# Nanobody substitutions against bacterial acetolactate synthase

Target, bacterial acetolactate synthase: MNPHTLAQPAFAQHTLHIHAQPRPEVMERVLRVVRHRGFNLCALNMEQDCQQLRITVTVESVRPIQQLWSQLVKLVDVSRVDALEQQPRIRA

Starting nanobody (both chains are numbered sequentially): EVQLVESGGGLVQAGESLRLSCAASGSVGIIGEWGWYRQPPGKQREGVAAIYRNGSTEYAESVKGRFAISKANAKNTVYLQMNSLRPEDTAVYYCKVRQFLSTYWGQGTQVTVSS

A model of the two together, with the target as the first chain:
Amino acid sequence: MNPHTLAQPAFAQHTLHIHAQPRPEVMERVLRVVRHRGFNLCALNMEQDCQQLRITVTVESVRPIQQLWSQLVKLVDVSRVDALEQQPRIRA
Amino acid sequence: EVQLVESGGGLVQAGESLRLSCAASGSVGIIGEWGWYRQPPGKQREGVAAIYRNGSTEYAESVKGRFAISKANAKNTVYLQMNSLRPEDTAVYYCKVRQFLSTYWGQGTQVTVSS
């Protein structure tokens, strides 16, 4: 038995807030990226109106969260990916 | 570590145009968003424009239709085209870059619009 399995710290959990265009396939693309990059999905929420799609995903992995971020931010319909809080875009 | 340098500020007459540039250097990786902010004399810094990696843009209401943000990814540079300038646009303009958890700010460039 490799002791790293028994003594590993809990996987780091990260919550990402994804801002995207409300196109039909965006959620499927997000989930595919999460799976292909080796992250376990722990929670998922989606809010949509006619102008915006906001996806909140909580994931865990031994992999660095920056790897997931870098792939999500490249999706054509995704404008912004934030961690832990939603950043203001533009405001006075 | 990313360093940002703004340029293109100056003194202009109301109604004229300026183009600001902001070049990123150093350990420039994937930039998620570029932003322009400004601090008018005696006021707090306020957002002006943003451009995201996918090319989408946002503008403050006070500058919509007059300012345009754009980027040149190959040059790690963002631009702000400022048309129809007004005296109330007088401010120090700052560039911001966000790379996921890291935010970087430029030193600022002065824009002064005389009537």
């Amino acid at each position: 038995m490799n002791p790293h399995t028994l003594a590993q710290p809990a996987f780091a959990q990260h919550t990402l807030h994804i801002h995207a265009q409300p196109r039909p396939e965006v959620m499927e693309r997000v989930l595919r990226v999460v799976r292909h990059r080796g992250f376990n999905l722990c929670a998922l929420n989606m809010e949509q109106d006619c102008q915006q799609l906001r996806i909140t995903v909580t994931v865990e992995s031994v992999r660095p969260i920056q790897q997931l971020w870098s792939q999500l931010v490249k999706l054509v319909d995704v404008s912004r990916v934030d961690a832990l809080e939603q950043q203001p875009r533009i405001r006075a | 570590e990313v360093q940002l340098v703004e340029s293109g500020g100056g003194l202009v007459q109301a109604g004229e145009s300026l183009r600001l540039s902001c070049a990123a250097s150093g350990s420039v990786g994937i930039i998620g968003e570029w932003g322009w902010y400004r601090q008018p004399p005696g006021k707090q810094r306020e957002g002006v424009a943003a451009i995201y990696r996918n090319g989408s843009t946002e503008y403050a209401e006070s500058v919509k239709g007059r300012f345009a943000i754009s980027k040149a990814n190959a040059k790690n540079t963002v631009y702000l085209q400022m048309n129809s300038l007004r005296p109330e646009d007088t401010a120090v303009y700052y560039c911001k870059v966000r790379q996921f958890l890291s935010t970087y700010w430029g030193q600022g460039t002065q824009v002064t619009v005389s009537s």

All structures and binding outcomes here come from prediction rather than experiment.

## E33D + Y52L

How does shortening the binder's Glu33 in CDR1 and replacing Tyr52 in CDR2 with leucine compare with the starting design?

Result: The mutant ranks worse, so the start remains the baseline. Tyr52 originally lies against the target's strand residues Ser79 and Arg80, while Glu33 only grazes Arg80. The mutant has no reliable pose, perhaps because leucine cannot reproduce the ring's broad face.

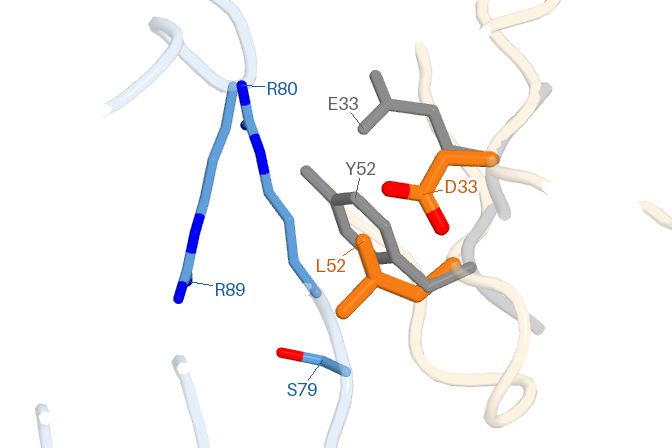
E33D + Y52L overlaid on the earlier pose near Ser79 and Arg80, with old side chains gray, new ones orange and target residues blue. Dashes in these pictures mark polar contacts in a single prediction; a bond that most other predictions lack is treated as absent in the text.

## R53N + L101R

What happens when arginine leaves CDR2 position 53 and appears at CDR3 position 101?

Result: Predicted affinity rises, and this mutant becomes the baseline. Asn53 keeps the contact with the target's Val73. Leu101 only brushed the target's Gln66 and Ala83, whereas Arg101 rests on Ala83 and hydrogen-bonds to the Leu84 backbone, plausibly thanks to its long, polar side chain.

The pose also shifts. The binder's Asn54 gains a backbone partner in Leu75 but stops packing against Val78 and Ser79, and its Phe100 leaves Leu16. Neither substitution can take sole credit.

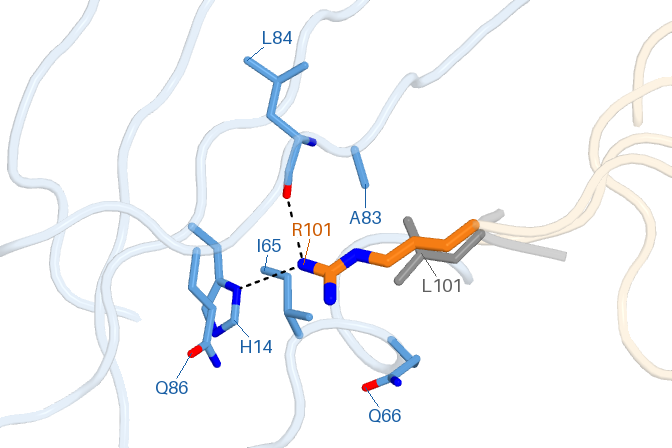
L101R beside the target's Gln66, Ala83 and Leu84.

## F100M + T103S

What follows from putting methionine and serine into CDR3?

Result: Predicted binding is improved, and both substitutions join the baseline. Like phenylalanine, Met100 sits against the target's helix residues Ile65, Gln66 and Trp69 and its strand residue Ala83. Position 103 has no lasting target contact either way. A flexible chain may fit this largely hydrophobic patch more comfortably, but the unchanged contacts do not explain the gain.

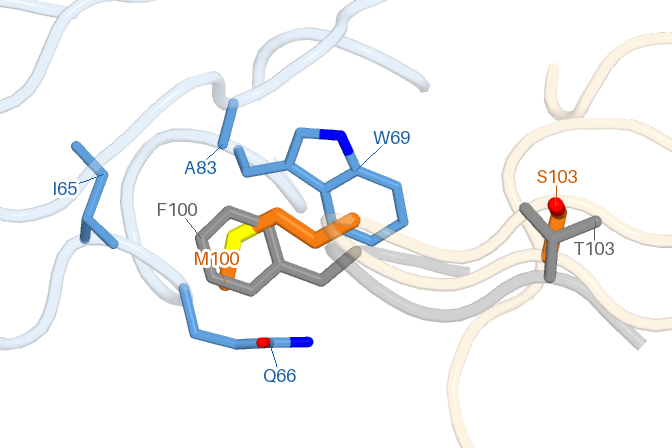
F100M + T103S with the target's Ile65, Gln66, Trp69 and Ala83.

## Y52I + N53S

How does CDR2 fare with isoleucine and serine side by side?

Result: Predicted affinity falls sharply. In the baseline, Tyr52 meets the target's Ser79 and Asn53 meets Val73, but the mutant finds no convincing placement. Both replacements are smaller and may leave these surfaces poorly covered.

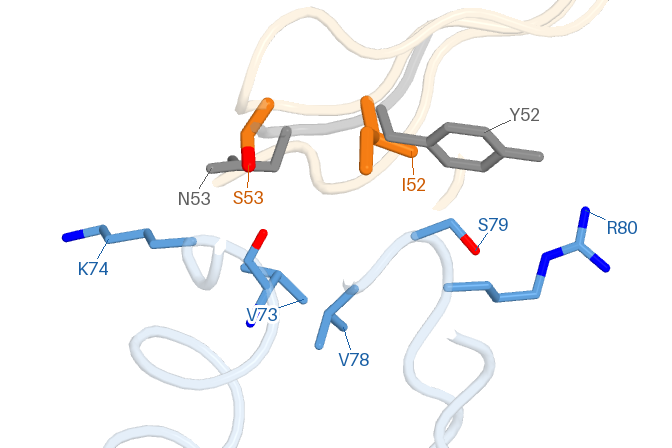
Y52I + N53S overlaid on the earlier pose near the target's Val73, Ser79 and Arg80.

## G32N + R101K

What is the effect of asparagine in CDR1 combined with lysine in CDR3?

Result: The predicted effect is strongly negative. The binder's Gly32 lies just within reach of the target's Trp69 and Ser79, while Arg101 in this baseline hydrogen-bonds to His14 and rests on Ala83. No dependable pose remains. Asparagine may crowd the interface, and lysine keeps the charge without arginine's spread of hydrogen-bond donors.

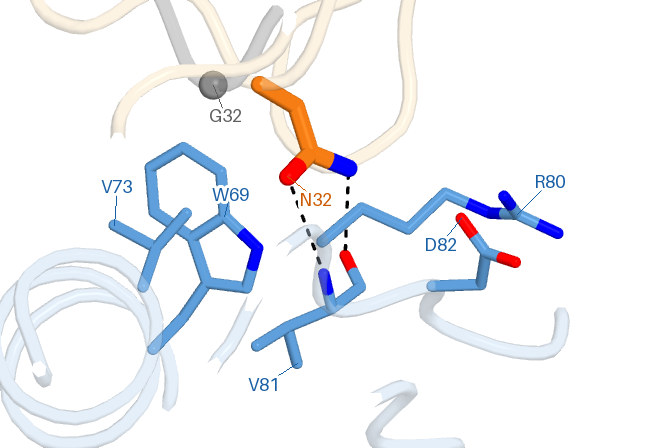
G32N near the target's Trp69, Val73 and Arg80.

## I31V + N53F

How does a smaller residue at CDR1 position 31 combine with an aromatic one at 53?

Result: This mutant ranks far worse. The binder's Ile31 only skims the target's Trp69, and Asn53 lies against Val73. Phenylalanine might seem a natural partner for valine, yet the complex no longer settles into a clear pose. The ring may be too bulky, although trimming Ile31 could also matter.

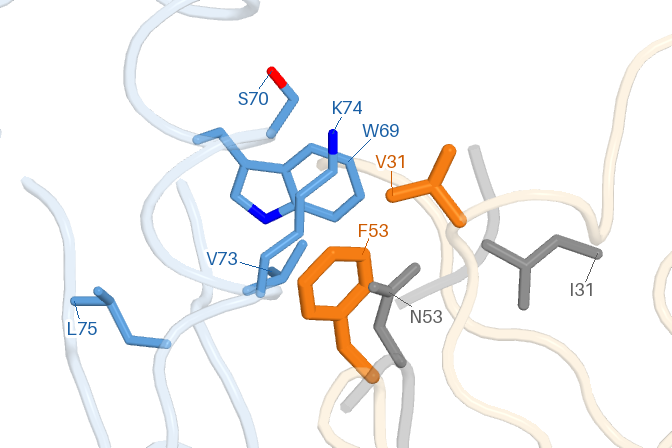
I31V + N53F overlaid on the earlier pose near the target's Trp69, Val73 and Lys74.

## N53R + R101L

What happens when positions 53 and 101 return to their starting residues?

Result: Predicted binding is greatly reduced. The baseline has Asn53 on the target's Val73 and Arg101 against His14 and Ala83, while the mutant's placement is uncertain. Leucine cannot supply a side-chain hydrogen bond, which may contribute. The Asn53 and Arg101 pair is thus favored with Met100 and Ser103 present too.

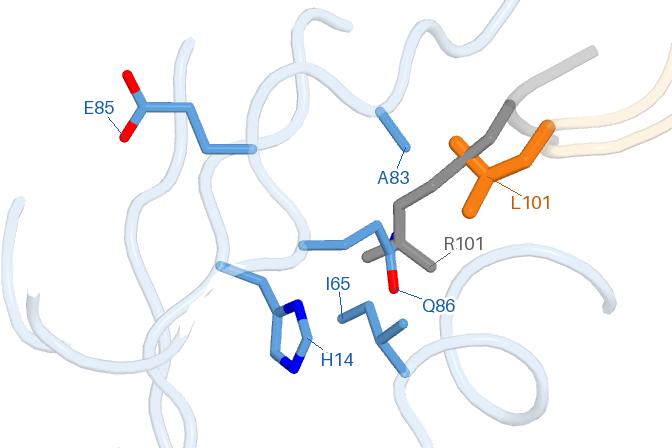
R101L near the target's His14, Ile65 and Ala83.

## N53H + R98K

How do histidine in CDR2 and lysine at CDR3 position 98 compare with the baseline?

Result: Predicted affinity falls. His53 leans on the target's Lys74 instead of Val73. Lys98 preserves Arg98's salt bridge to the target's Asp82 but no longer lies against the like-charged Arg80.

Elsewhere, the binder's Glu33 loses a salt bridge to Arg80, Tyr52 gains contact with Arg80, and Asn54 switches a backbone hydrogen bond from Leu75 to Val76. The lost charge pair may outweigh any relief from repulsion.

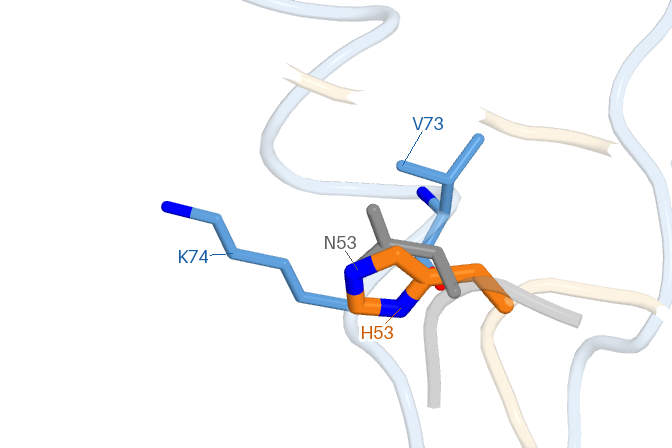
N53H beside the target's Val73 and Lys74.

## N54S + S56V

What do serine at 54 and valine at 56 do for CDR2?

Result: The mutant ranks better and becomes the baseline. Asn54 hydrogen-bonded to the backbone of the target's loop residues Leu75 and Val78. Ser54 retains the Val78 bond and forms a backbone-to-backbone bond with Val73. Val56 rests against the target's Asp77, where Ser56 had no stable contact.

The binder's Ile30 also gains packing with Ser70, and Tyr52 with Arg80. A smaller residue at 54 may let the backbones approach while valine adds contact surface.

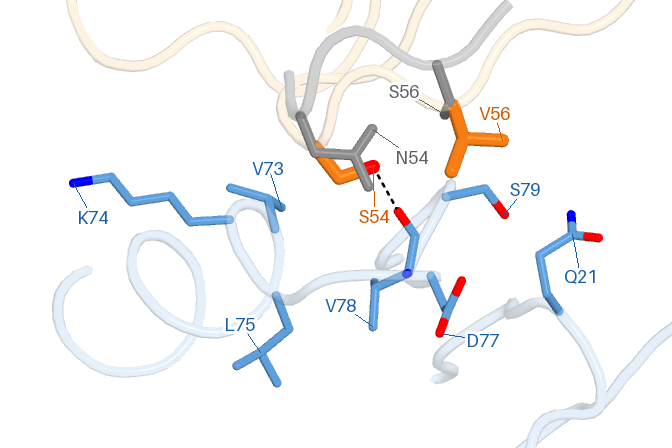
N54S + S56V with the target's Val73, Leu75, Asp77 and Val78.

## Y52T + S54P

How does CDR2 respond to threonine and proline?

Result: The pair is expected to hurt badly. The baseline uses Tyr52 against the target's Ser79 and Arg80, and Ser54 to bond with Val73 and Val78. The mutant yields no trustworthy pose. Threonine offers much less surface, and proline both restricts the loop and lacks a backbone NH to donate.

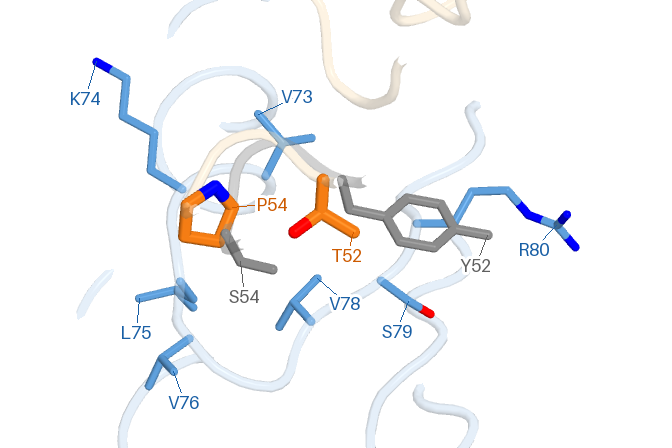
Y52T + S54P near the target's Val73, Val78, Ser79 and Arg80.

## Y52T + M100W

What if threonine at 52 is paired with tryptophan at 100?

Result: Predicted affinity drops steeply. Two packing sites change together: Tyr52 on the target's Ser79 and Arg80, and Met100 on Ile65, Gln66, Trp69 and Ala83. No clear pose emerges. Tryptophan may overfill its patch, but the missing tyrosine could be enough to explain the loss.

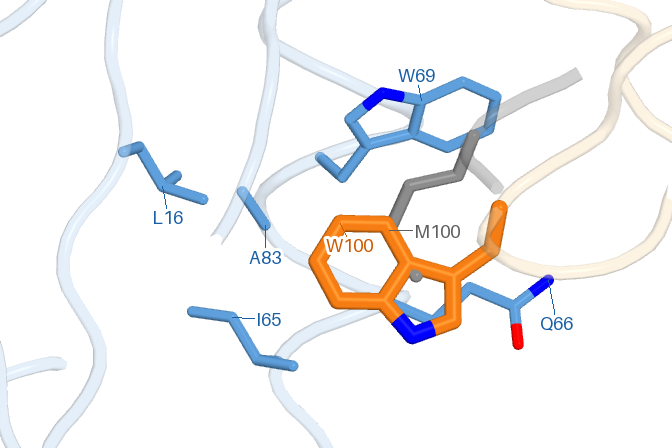
M100W near the target's Ile65, Gln66, Trp69 and Ala83.

## G32I + N53P

What is the effect of isoleucine in CDR1 together with proline in CDR2?

Result: The mutant ranks far below the baseline. The binder's Gly32 lightly touches the target's Trp69 and Val73, and Asn53 sits on Val73. The mutant cannot be placed with confidence. A branched side chain may not fit where glycine was, and proline could distort the turn that carries Ser54.

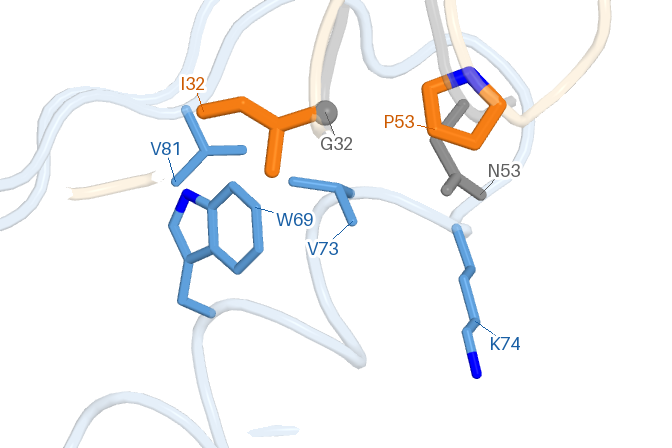
G32I + N53P overlaid on the earlier pose near the target's Trp69 and Val73.

## V56A + R101M

How do alanine at 56 and methionine at 101 affect the design?

Result: Predicted binding is much reduced. Ala56 loses valine's contact with the target's Asp77. Met101 packs against Ala83, whereas Arg101 in this baseline only brushes His14, Ile65, Ala83, Leu84 and Glu85. The lost CDR2 packing and the removal of a positive charge near Glu85 may both contribute, though such modest contact changes hardly explain so large a drop.

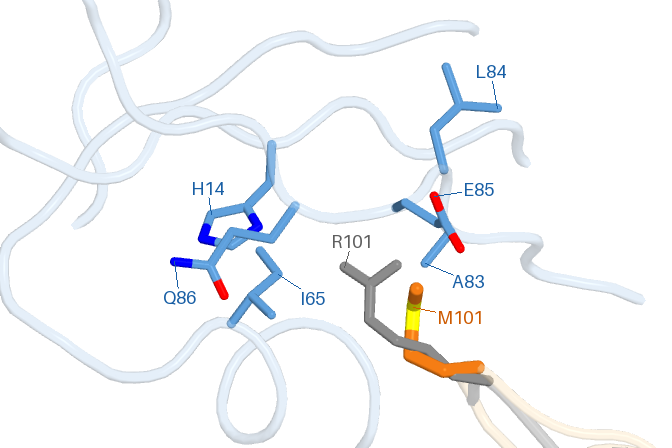
R101M beside the target's His14, Ala83, Leu84 and Glu85.

## E33G + Y52M

What follows from glycine at 33 and methionine at 52?

Result: The predicted effect is heavily negative. Both original binder residues engage the target's Arg80: Glu33 through a salt bridge, and Tyr52 through packing that extends to Ser79. Removing the carboxylate and the ring together probably leaves this strand poorly held, and no reliable pose is found.

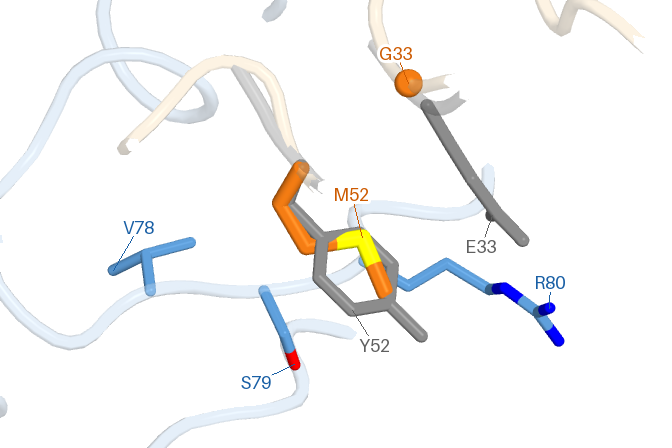
E33G + Y52M overlaid on the earlier pose near the target's Ser79 and Arg80.

## S54G + R98F

How does the design fare with glycine at 54 and phenylalanine at 98?

Result: Predicted affinity falls a long way. In this baseline, Ser54 bonds to the backbone of the target's Val73 and Val78, while Arg98 sits near the like-charged Arg80 without its earlier Asp82 salt bridge. Removing that charge might seem useful, yet the mutant has no secure pose. Glycine may loosen CDR2, or phenylalanine may suit the charged surroundings poorly.

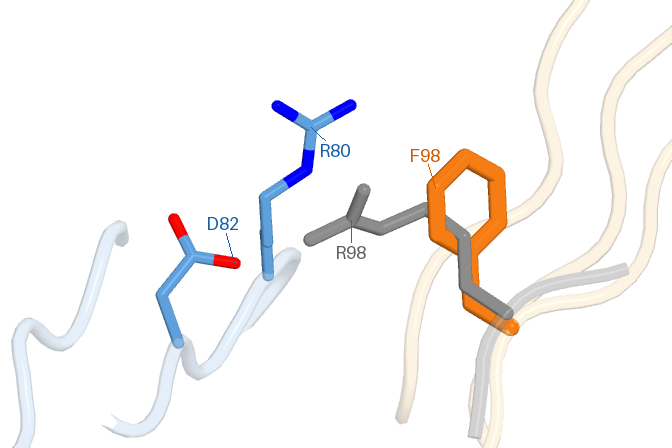
R98F overlaid on the earlier pose near the target's Arg80 and Asp82.

## E33T + N53W

What happens with threonine at 33 and tryptophan at 53?

Result: This pair is expected to hurt severely. Threonine cannot reproduce Glu33's salt bridge to the target's Arg80, and tryptophan needs much more room than Asn53 occupies beside Val73. Either could account for the absence of a credible pose.

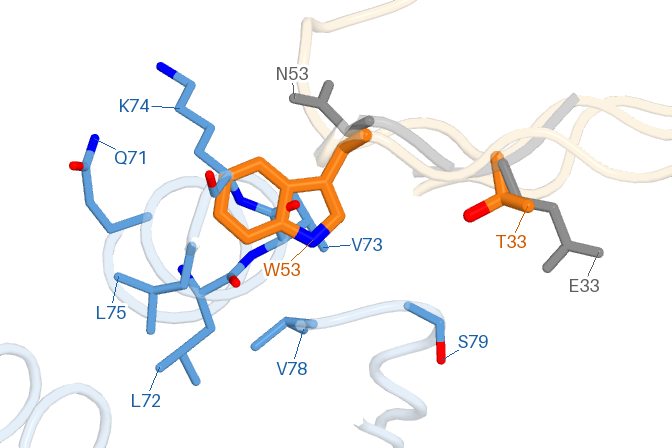
E33T + N53W overlaid on the earlier pose near the target's Val73, Lys74 and Ser79.

## Y52L + M100F

How does leucine at 52 combine with a return to phenylalanine at 100?

Result: The mutant ranks far worse. Its placement is unresolved, whereas the baseline has Tyr52 on the target's Ser79 and Arg80 and Met100 in the patch around Trp69. Phe100 occupied that patch in earlier designs, so losing tyrosine is the likelier cause, though it is not tested alone.

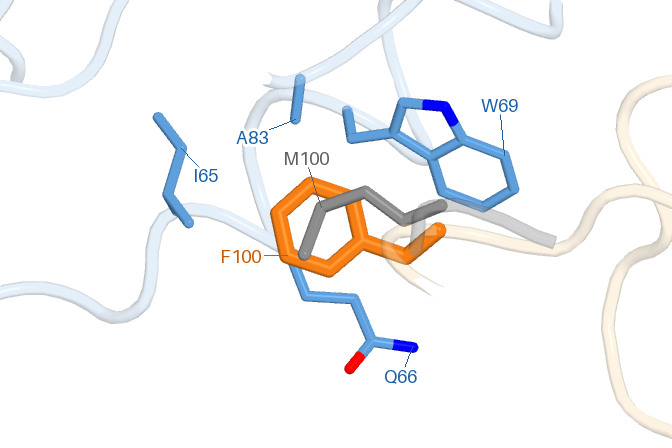
M100F near the target's Ile65, Gln66, Trp69 and Ala83.

## Y52S + R98D

What is the effect of serine at 52 and a charge reversal at 98?

Result: Predicted binding is sharply reduced. Ser52 still touches the target's Ser79 but loses Arg80. Asp98 removes the like-charge pairing with Arg80 without forming any lasting contact of its own. The binder's Val56 gains contact with Ser79, while Ser54 loses its backbone bond to Val73. The small serine appears to leave CDR2 less well seated.

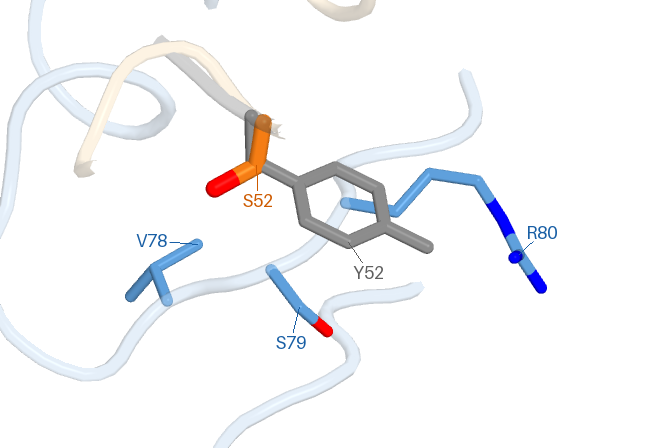
Y52S beside the target's Val78, Ser79 and Arg80.

## S54N + R101L

What happens when positions 54 and 101 revert to their starting residues?

Result: Predicted affinity falls markedly. Asn54 bonds to the backbone of the target's Val76 and Val78 and rests on Val76, but lacks serine's Val73 bond. Leu101 only grazes Gln66 and Ala83, in place of arginine's wider set of light contacts. The binder's Glu33 also loses its salt bridge to Arg80, and Val56 leaves Asp77, suggesting a disturbance well beyond the substituted sites.

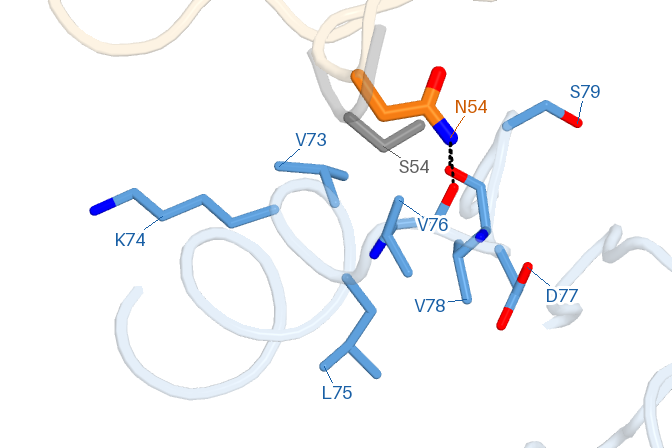
S54N near the target's Val73, Val76 and Val78.

## The resulting design

The best design is the baseline established by N54S + S56V, which carries R53N + N54S + S56V + F100M + L101R + T103S. It ranks far better than the start, and its predicted interface is moderately confident.

Final sequence: EVQLVESGGGLVQAGESLRLSCAASGSVGIIGEWGWYRQPPGKQREGVAAIYNSGVTEYAESVKGRFAISKANAKNTVYLQMNSLRPEDTAVYYCKVRQMRSSYWGQGTQVTVSS

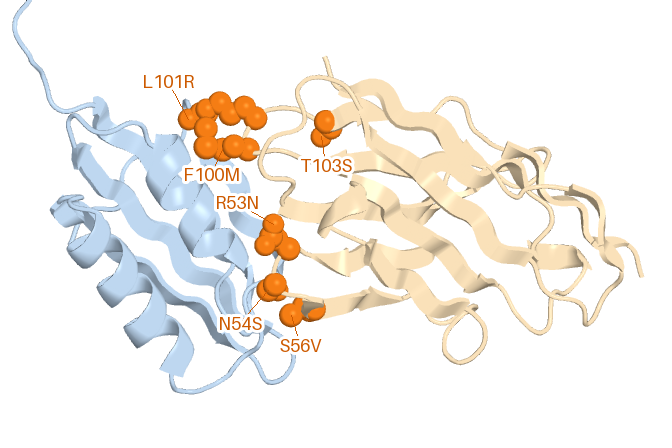
The whole final complex, with the target pale blue, the binder pale orange and side chains that differ from the start shown as orange spheres.

## What this target wants from a binder

Because every mutant carries two substitutions, preferences at single positions remain inferences.

On the target's helix, the predictions favor hydrophobic packing: binder Ile30 against Trp69 and Ser70, and the flexible Met100 against Ile65, Gln66, Trp69 and neighboring Ala83. Along the strand, they favor the aromatic Tyr52 over Ser79 and Arg80, with the acidic Glu33 pairing with Arg80.

In the rest of CDR2, they favor a compact Asn53 on the target's Val73, a small Ser54 bonding to the Val73 and Val78 backbone, and Val56 against Asp77. They also favor keeping arginine at binder positions 98 and 101, although the final contacts explain neither well.

The predictions argue against replacing Tyr52 with aliphatic or small polar residues, shortening or neutralizing Glu33, enlarging Gly32, putting bulky residues at 53, or introducing proline at 53 or 54.